The target is methylglyoxal synthase, an enzyme that converts the glycolytic intermediate dihydroxyacetone phosphate into methylglyoxal. The chain used here may be only one domain of it.

Target sequence: MKKHTLIAIIAHDNKKADMIQFLIKNGIVLQHDKIKLIATGILGRNAEKSGFKVKKMLPCLMGGDAQIASKVAQGKINVVFMFTDPLVTNAHEVDIKMLVRICDVHNVPLATNEATAQLFLNAIVQRL

The site is mostly helical. One helical stretch offers apolar A17, I20 and I24 beside polar Q21 and Q31. A second, with N46, E48, K49 and S50, adds polar and charged groups and runs into a loop at G51 and F52.

The binder is a nanobody, a single antibody domain that recognizes its target mainly through three loops, CDR1 to CDR3. Residues of both proteins are numbered sequentially along the chains shown.

Starting nanobody: EVQLVESGGGLVQAGGSLRLSCVASGITFDKYIMAWYRQPPGNERDWVATIADEDTNYADSVKGRFTVSRDNAKNTLYLQMNSLEPEDTATYYCWDLDYDIWGQGTLVTVSS

The predicted pose of the binder on its target:
Amino acid sequence: MKKHTLIAIIAHDNKKADMIQFLIKNGIVLQHDKIKLIATGILGRNAEKSGFKVKKMLPCLMGGDAQIASKVAQGKINVVFMFTDPLVTNAHEVDIKMLVRICDVHNVPLATNEATAQLFLNAIVQRL
Amino acid sequence: EVQLVESGGGLVQAGGSLRLSCVASGITFDKYIMAWYRQPPGNERDWVATIADEDTNYADSVKGRFTVSRDNAKNTLYLQMNSLEPEDTATYYCWDLDYDIWGQGTLVTVSS
């Protein structure tokens, strides 16, 4: 059976467009048959409307970040891209501390900015 | 009152070309992500192309034949469609990410 790479994408509201632009920039890789995307609901809808196949969770406000954290804990997610705005103090948008902790506990790579996500994606490409 | 209005559709013979326009009104472009979709008769709406600033992405079925572009000074998104085939027959819609809105569509009919 062929193995796939499941990538979770999450973003603060003002970073959702940056995440979508990152996806489009890397569209050849991210639309590969072995790559699967999972996202919080609003980001996922935007990614779908931009041409990506995405499994959508709830919006972050409704617990979509917790759904992703649960899948990390279950060993289902290979890497998390979580684009955050360091100037935002609204803790209810994305629970950053929870996601960092659960990724560390389960040894799942976590990228909190585009440069780190790009490095991770380049490494994933070499395994395809 | 934000609106997207598509135009430029019509009847064209196979092998021909059309240029579609989508004019945005009532908005200030703060973000650069827009897309084209199409809905063939009796079918679901299918993604065609996305533009994000200068980066573009295309459905496999239109790569090499269609080009998405935009003129921010005119608040206008374009779709240049070349080498049209009968399966390109559809109502074409534009979509704007920031406002999450669709236009009303413009019909393209490609005859044999």

In the starting model, the binder's I33 (CDR1) lies against the target's A17 and I20, and L97 (CDR3) against I20 and N46. T50 and A52 (CDR2) meet I24, S50 and Q21. D100 (CDR3) forms a salt bridge with K49, while W95 and the framework residues Y37, W47 and W102 cover the area from K49 to G51.

Every structure and every verdict on binding below was computed, not measured. This starting nanobody was the first baseline, and each design was compared with the best one so far.

## Design 1: D53N/T56N

Both mutations sat in CDR2. D53 made only slight contact with the target's Q21, and T56 only slight contact with I24. By the score, this design was about level with the baseline, which stayed in place. N53 gained a hydrogen bond to Q21, N57 gained one to Q31, and A52 reached I24, while N56 still only grazed I24. Exchanging one polar side chain for another probably changed too little to matter.

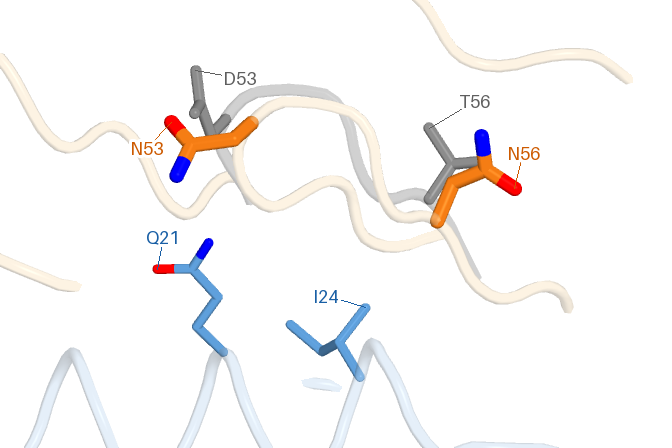
Close-up of D53N and T56N with the target's Q21 and I24; old side chains are gray, new ones orange and target residues blue. In every panel, a dashed line is a polar contact in that particular model; the text follows the consensus of the predictions, so the two can differ.

## Design 2: I33E/L97F/D100V

I33 rested on the target's A17 and I20, L97 on I20 and N46, and D100 held its salt bridge with K49. The design was inferior by the score, so the baseline was kept. The model gave no dependable placement for this variant, which leaves no new contacts to read. A likely factor is charge: E33 brings one to an apolar patch, and V100 removes the partner of K49. The three effects cannot be separated.

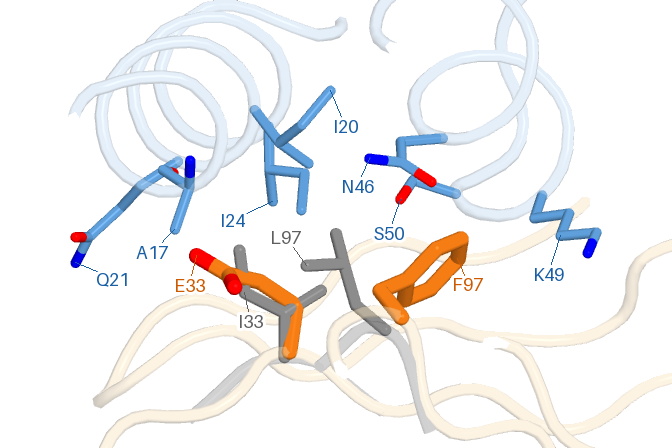
Close-up of I33E and L97F, laid onto the baseline's pose, with the target's A17, I20, Q21, I24, N46, K49 and S50.

## Design 3: T50L/T56P/D100N

T50 touched the target's I24 and S50, and its side chain hydrogen-bonded to the backbone of S50. T56 made slight contact with I24, and D100 paired with K49. Predicted affinity was lower, and the baseline did not change. Again the binding pose was not reliable. Leucine has no hydroxyl to replace threonine's hydrogen bond, and asparagine has no charge to offer K49; either loss may have contributed.

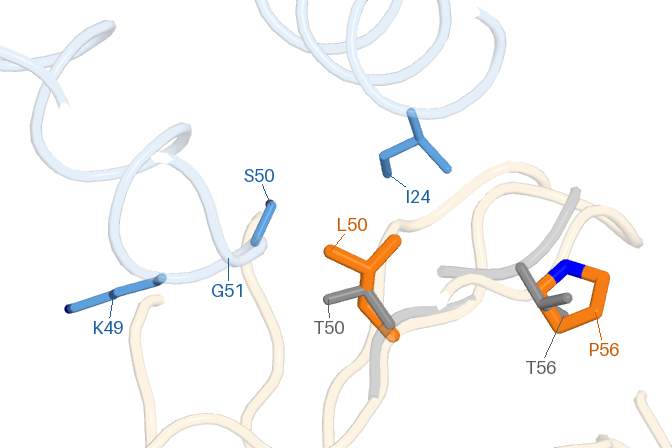
Close-up of T50L and T56P, laid onto the baseline's pose, with the target's I24, K49, S50 and G51.

## Design 4: I33L/N57K/D100A

Here I33 covered the target's A17 and I20, N57 (CDR2) lightly met I24, Q31, S50 and F52, and D100 bridged to K49. The result was inferior by the score, and the baseline stood. No trustworthy pose emerged. Alanine cannot form the salt bridge with K49, which is a plausible part of the cost, but the design does not show how much I33L or N57K added.

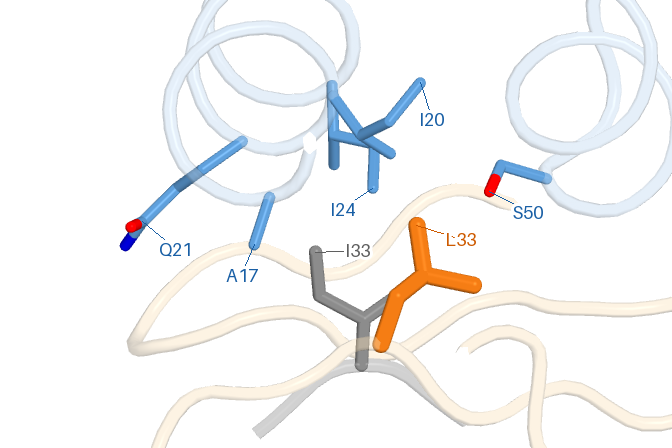
Close-up of I33L, laid onto the baseline's pose, with the target's A17, I20, Q21, I24 and S50.

## Design 5: D55W/N57L

Both CDR2 residues made only light contact: D55 with the target's Q21, I24 and K25, and N57 with I24, Q31, S50 and F52. This design was far superior by the score and became the new baseline, carrying W55 and L57 forward. W55 now lay firmly against Q21, I24 and K25, L57 settled on G27, Q31 and F52, and A52 also reached I24. Larger, less polar side chains probably bury more of this surface, though the pair was not separated.

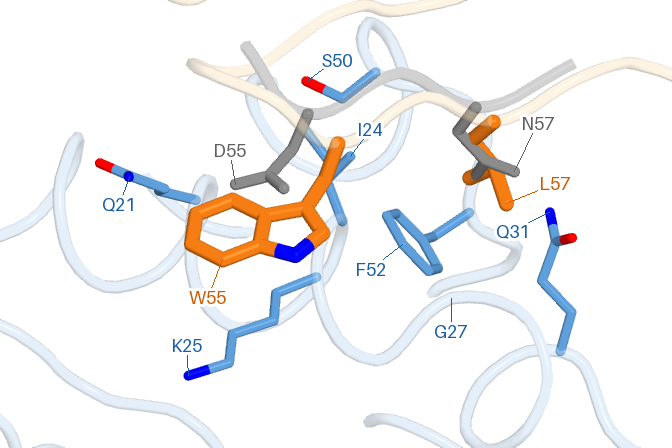
Close-up of D55W and N57L with the target's Q21, I24, K25, G27, Q31, S50 and F52.

## Design 6: T50M/L57A

T50 contacted the target's I24 and S50 and hydrogen-bonded to the S50 backbone; L57 covered G27, Q31 and F52. Predicted affinity was far lower, so the baseline remained. The model could not settle on a pose. Methionine lacks the hydroxyl, and alanine is much smaller than leucine, so a lost hydrogen bond and lost apolar contact are both reasonable suspects.

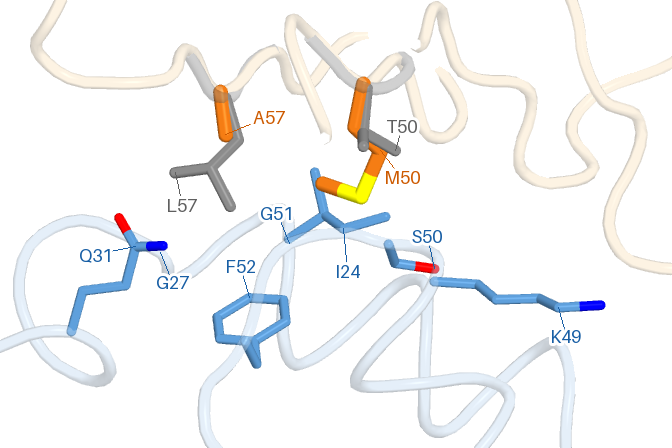
Close-up of T50M and L57A, laid onto the baseline's pose, with the target's I24, G27, Q31, K49, S50, G51 and F52.

## Design 7: W55Y/L57K

W55 lay on the target's Q21, I24 and K25, and L57 on G27, Q31 and F52. The design proved inferior by the score, and the baseline kept both residues. This time the pose was readable. Y55 still met I24 and K25 but lost Q21. K57 touched I24 and F52, and its side chain hydrogen-bonded to the backbone of G51. Elsewhere, the binder's K31 formed a salt bridge with the target's D18. These new polar contacts apparently did not repay the apolar contact given up.

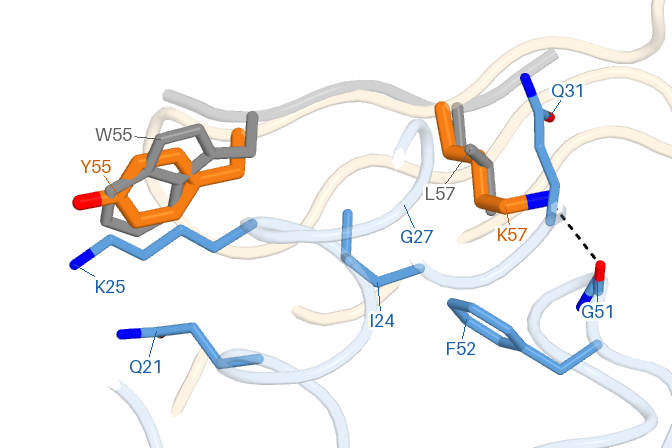
Close-up of W55Y and L57K with the target's Q21, I24, K25, G27, Q31, G51 and F52.

## Design 8: I33L/L97D/D100N

In the current baseline, I33 reached the target's A17, I20 and Q21, L97 sat on A17, I20 and N46, and D100 paired with K49. Predicted affinity fell far below the baseline's, which was retained. No pose could be trusted. D97 would set a negative charge against apolar A17 and I20, while N100 gives up the charge facing K49; together these may explain much of the drop.

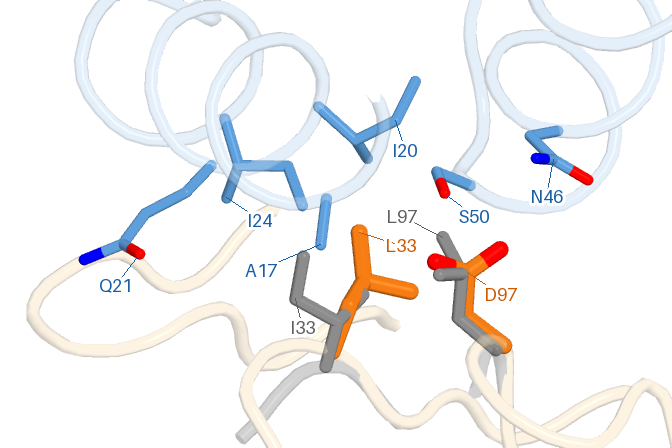
Close-up of I33L and L97D, laid onto the baseline's pose, with the target's A17, I20, Q21, I24, N46 and S50.

## Design 9: D53G/L57V/L97I

D53 made slight contact with the target's Q21, L57 covered G27, Q31 and F52, and L97 rested on A17, I20 and N46. By the score the design was far inferior, leaving the baseline as it was. The placement was again uncertain. Two of the mutations keep an apolar side chain, so the old contacts do not explain so large a fall, nor does the design show which change caused it.

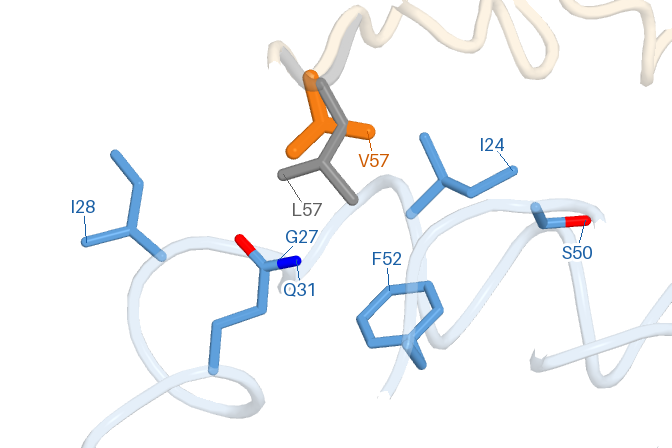
Close-up of L57V, laid onto the baseline's pose, with the target's I24, G27, I28, Q31, S50 and F52.

## Design 10: I33L/L57V/L97M

I33 touched the target's A17, I20 and Q21, L57 touched G27, Q31 and F52, and L97 touched A17, I20 and N46. Predicted affinity was far lower, and the baseline held. The model yielded no reliable pose. All three replacements are apolar, so loss of apolar character cannot be the reason, and the contacts offer no other.

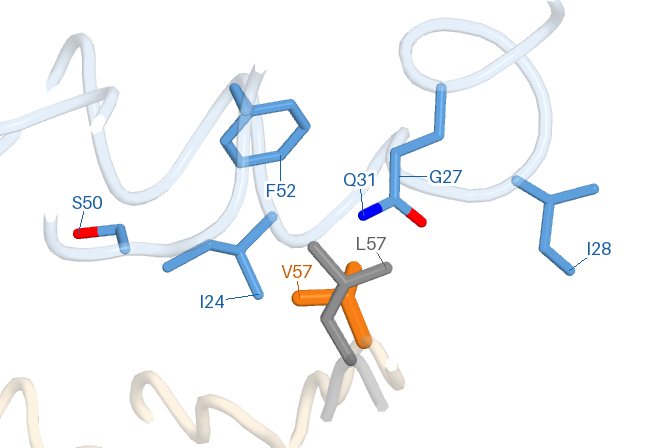
Close-up of L57V with the target's I24, G27, I28, Q31, S50 and F52.

## Design 11: T50M/D100Y

T50 met the target's I24 and S50, with its hydrogen bond to the S50 backbone, and D100 bridged to K49. The design was far inferior by the score; the baseline stayed. Its pose could not be relied on. Neither new side chain can replace what was there in kind, since methionine has no hydroxyl and tyrosine no negative charge, which is the likeliest reason.

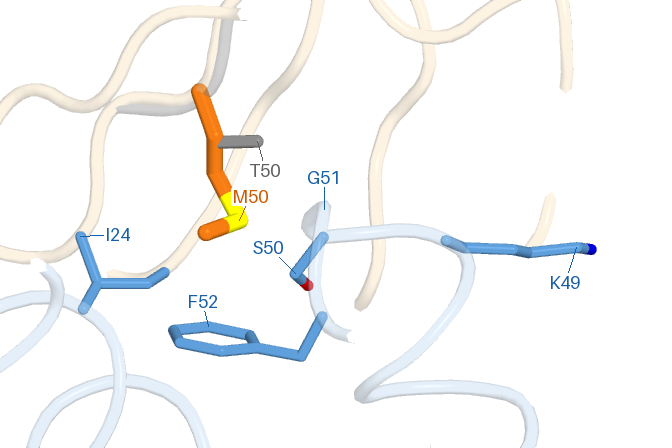
Close-up of T50M, laid onto the baseline's pose, with the target's I24, K49, S50, G51 and F52.

## Design 12: A52I/L57H/W95Y

A52 fitted against the target's Q21 and I24, L57 against G27, Q31 and F52, and W95 (CDR3) against K49. Predicted affinity was much lower, and none of the mutations was kept. With no dependable pose, the cause stays open. Isoleucine is bulkier than alanine and may crowd a close contact, but histidine and tyrosine changed at the same time.

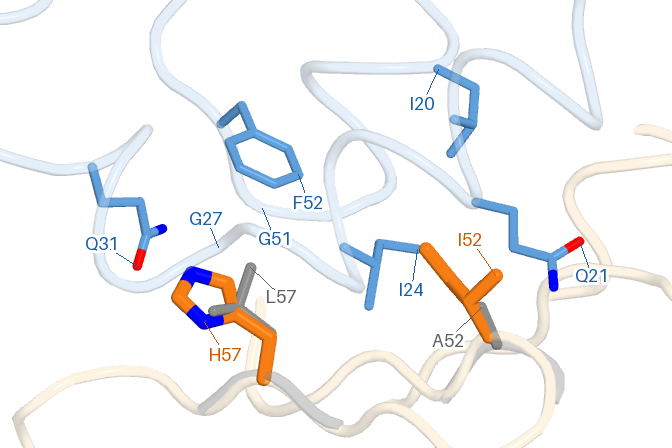
Close-up of A52I and L57H, laid onto the baseline's pose, with the target's I20, Q21, I24, G27, Q31, G51 and F52.

## Design 13: Y32A/M34L/L97M

Y32 and M34, both in CDR1, had no lasting contact with the target. L97 lay on A17, I20 and N46. The design was superior by the score and became the baseline, so A32, L34 and M97 were carried forward. M97 touched the same three target residues as L97 had, and positions 32 and 34 still made no steady contact. The contacts therefore do not explain the gain.

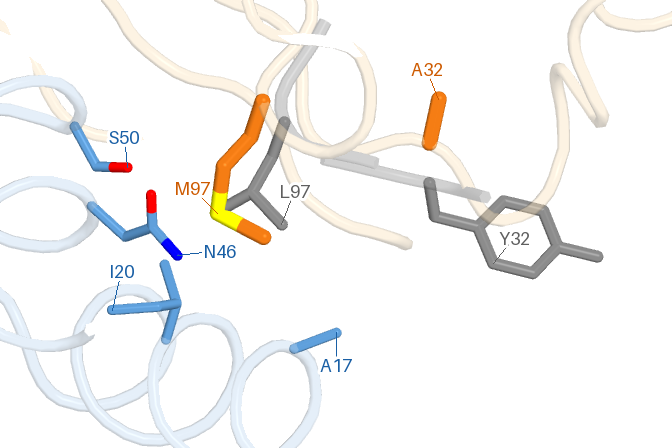
Close-up of Y32A and L97M with the target's A17, I20, N46 and S50.

## Design 14: T50V/L57K/M97R

T50 touched the target's I24 and S50 and hydrogen-bonded to the S50 backbone, L57 covered G27, Q31 and F52, and M97 lay on A17, I20 and N46. The score placed this design far below the baseline, which continued unchanged. No firm pose was found. Two positive charges replaced apolar side chains at apolar contacts, a probable penalty, and valine also lacks threonine's hydroxyl.

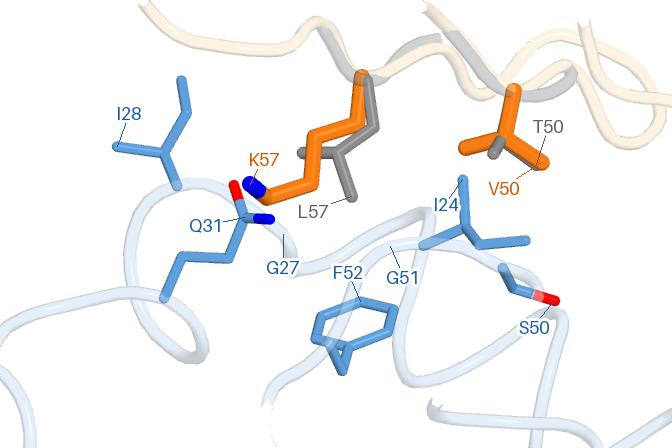
Close-up of T50V and L57K, laid onto the baseline's pose, with the target's I24, G27, I28, Q31, S50, G51 and F52.

## Design 15: T50F/L57Y/D100P

The same T50 and L57 contacts were at stake, along with the salt bridge between D100 and the target's K49. Predicted affinity was far lower, and the baseline was kept. The pose was not dependable. Phenylalanine cannot make T50's hydrogen bond and proline cannot pair with K49, so lost polar contacts are a fair inference, with the share of L57Y unknown.

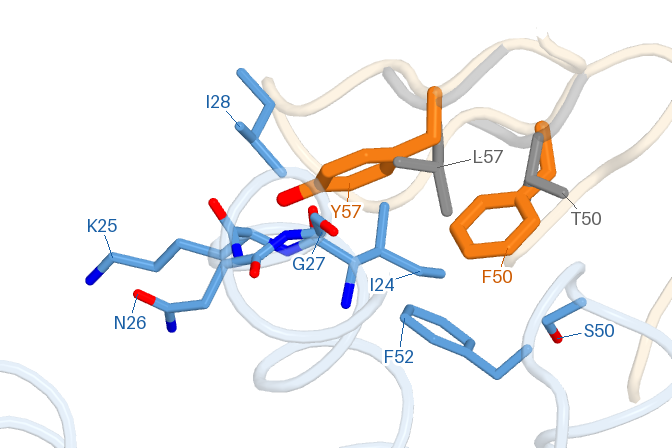
Close-up of T50F and L57Y, laid onto the baseline's pose, with the target's I24, K25, N26, G27, I28, S50 and F52.

## Design 16: T50P/L57I/D100A

T50 still supplied its hydrogen bond to the target's S50 backbone, L57 its cover over G27, Q31 and F52, and D100 its charge to K49. The design came out far inferior by the score, and the baseline stood. The model was unsure of the pose. Proline and alanine can provide neither the hydrogen bond nor the salt bridge, which probably matters more than the mild change from leucine to isoleucine.

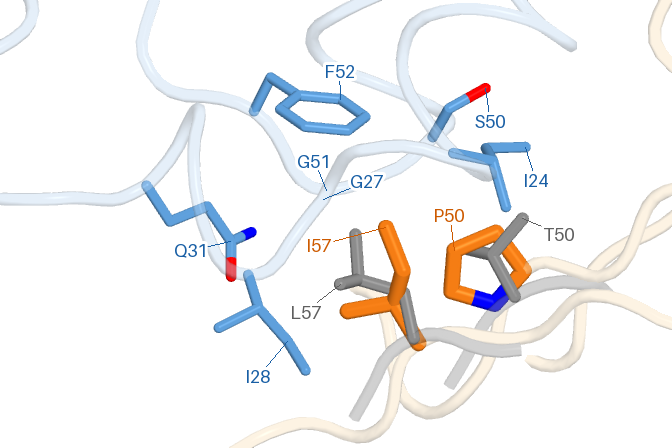
Close-up of T50P and L57I with the target's I24, G27, I28, Q31, S50, G51 and F52.

## Design 17: T50S/L57I/D98M

T50 and L57 had the contacts just described, and D98 (CDR3) only brushed the target's A17. Predicted affinity was higher, making this the new baseline with S50, I57 and M98. The binder's S50 kept the side-chain hydrogen bond to the backbone of the target's S50, though not the steadier contact with I24. I57 lay on I24, G27 and F52, and M98 now covered A17. An apolar side chain probably suits A17 better than a charged one, but no single mutation can claim the gain.

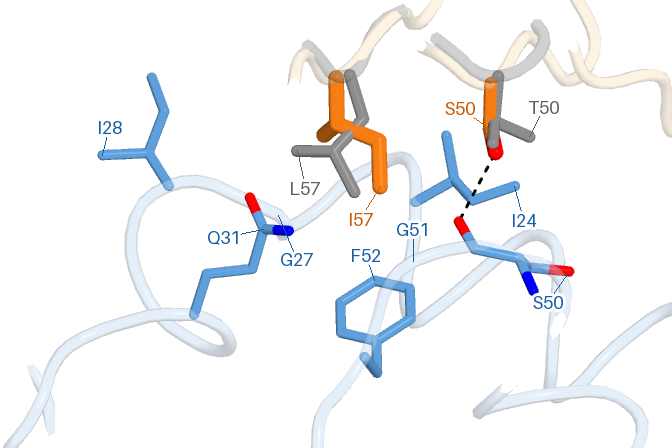
Close-up of T50S and L57I with the target's I24, G27, I28, Q31, S50, G51 and F52.

## Design 18: S50R/I57T/M97Q

The binder's S50 hydrogen-bonded to the backbone of the target's S50, I57 covered I24, G27 and F52, and M97 lay on A17, I20 and N46. By the score this design was far inferior, and the baseline was unchanged. Its pose was not trustworthy. Threonine and glutamine put polar groups where apolar ones had met an apolar surface, and arginine is far larger than serine; any of these may have contributed.

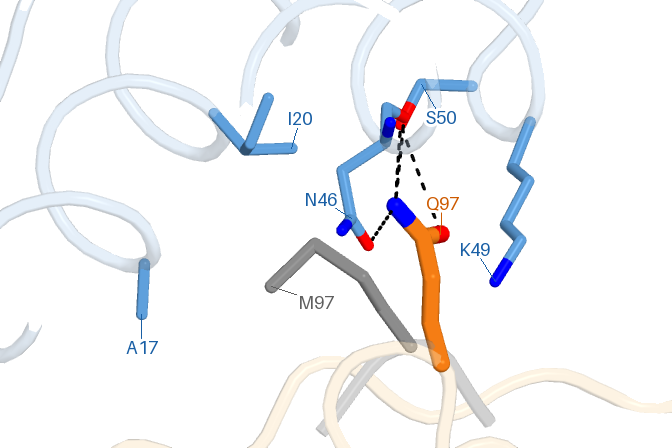
Close-up of M97Q with the target's A17, I20, N46, K49 and S50.

## The best design

Design 17 finished as the best, with a predicted affinity far higher than that of the starting nanobody and a confidently modelled interface. It differs from the start by Y32A/M34L/T50S/D55W/N57I/L97M/D98M. In its model, D100 forms salt bridges with both R45 and K49 of the target.

Final nanobody: EVQLVESGGGLVQAGGSLRLSCVASGITFDKAILAWYRQPPGNERDWVASIADEWTIYADSVKGRFTVSRDNAKNTLYLQMNSLEPEDTATYYCWDMMYDIWGQGTLVTVSS

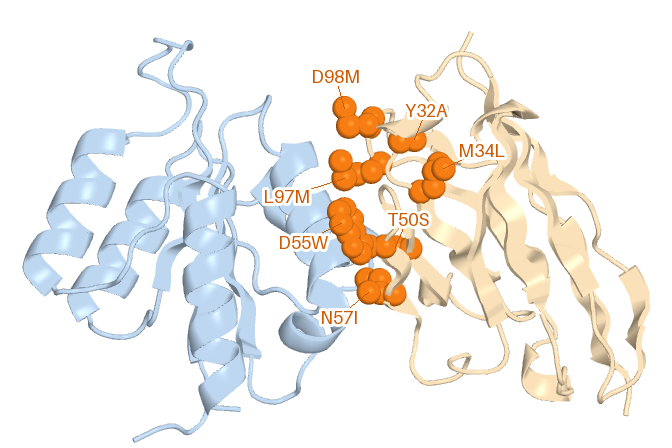
The whole final complex, with the target pale blue, the binder pale orange and the side chains that differ from the start shown as orange spheres.

## What this target wants from a binder

The predictions favor apolar side chains over the helical patch of A17, I20 and I24. At position 33, isoleucine was never bettered: leucine and glutamate appeared only in inferior designs, always with other mutations. Position 97 accepted leucine or methionine, while designs with aspartate, arginine or glutamine there fared badly. Phenylalanine and isoleucine also appeared only in losing company. M98 over A17 looks helpful on the evidence of one combined design.

In CDR2, a large aromatic residue at 55 and a mid-sized apolar one at 57 are favored. Tryptophan came with the largest gain, and tyrosine, tried once beside L57K, fell short. Leucine and isoleucine both served at 57, whereas alanine, valine, threonine, histidine, tyrosine and lysine all sat in inferior designs.

Position 50 seems to want a small side chain with a hydroxyl, threonine or serine, that can hydrogen-bond to the backbone of the target's S50. Leucine, methionine, valine, phenylalanine, proline and arginine all coincided with losses. At position 100, aspartate's negative charge suits the target's basic K49, and every design that replaced it was inferior. Neither position was ever tested alone, so these are strong patterns rather than proof.

A52 and W95 are best left alone for now, since their only changes came together in one poor design. The predictions advise against placing charge on the apolar patch, removing D100, or changing several contact residues at once.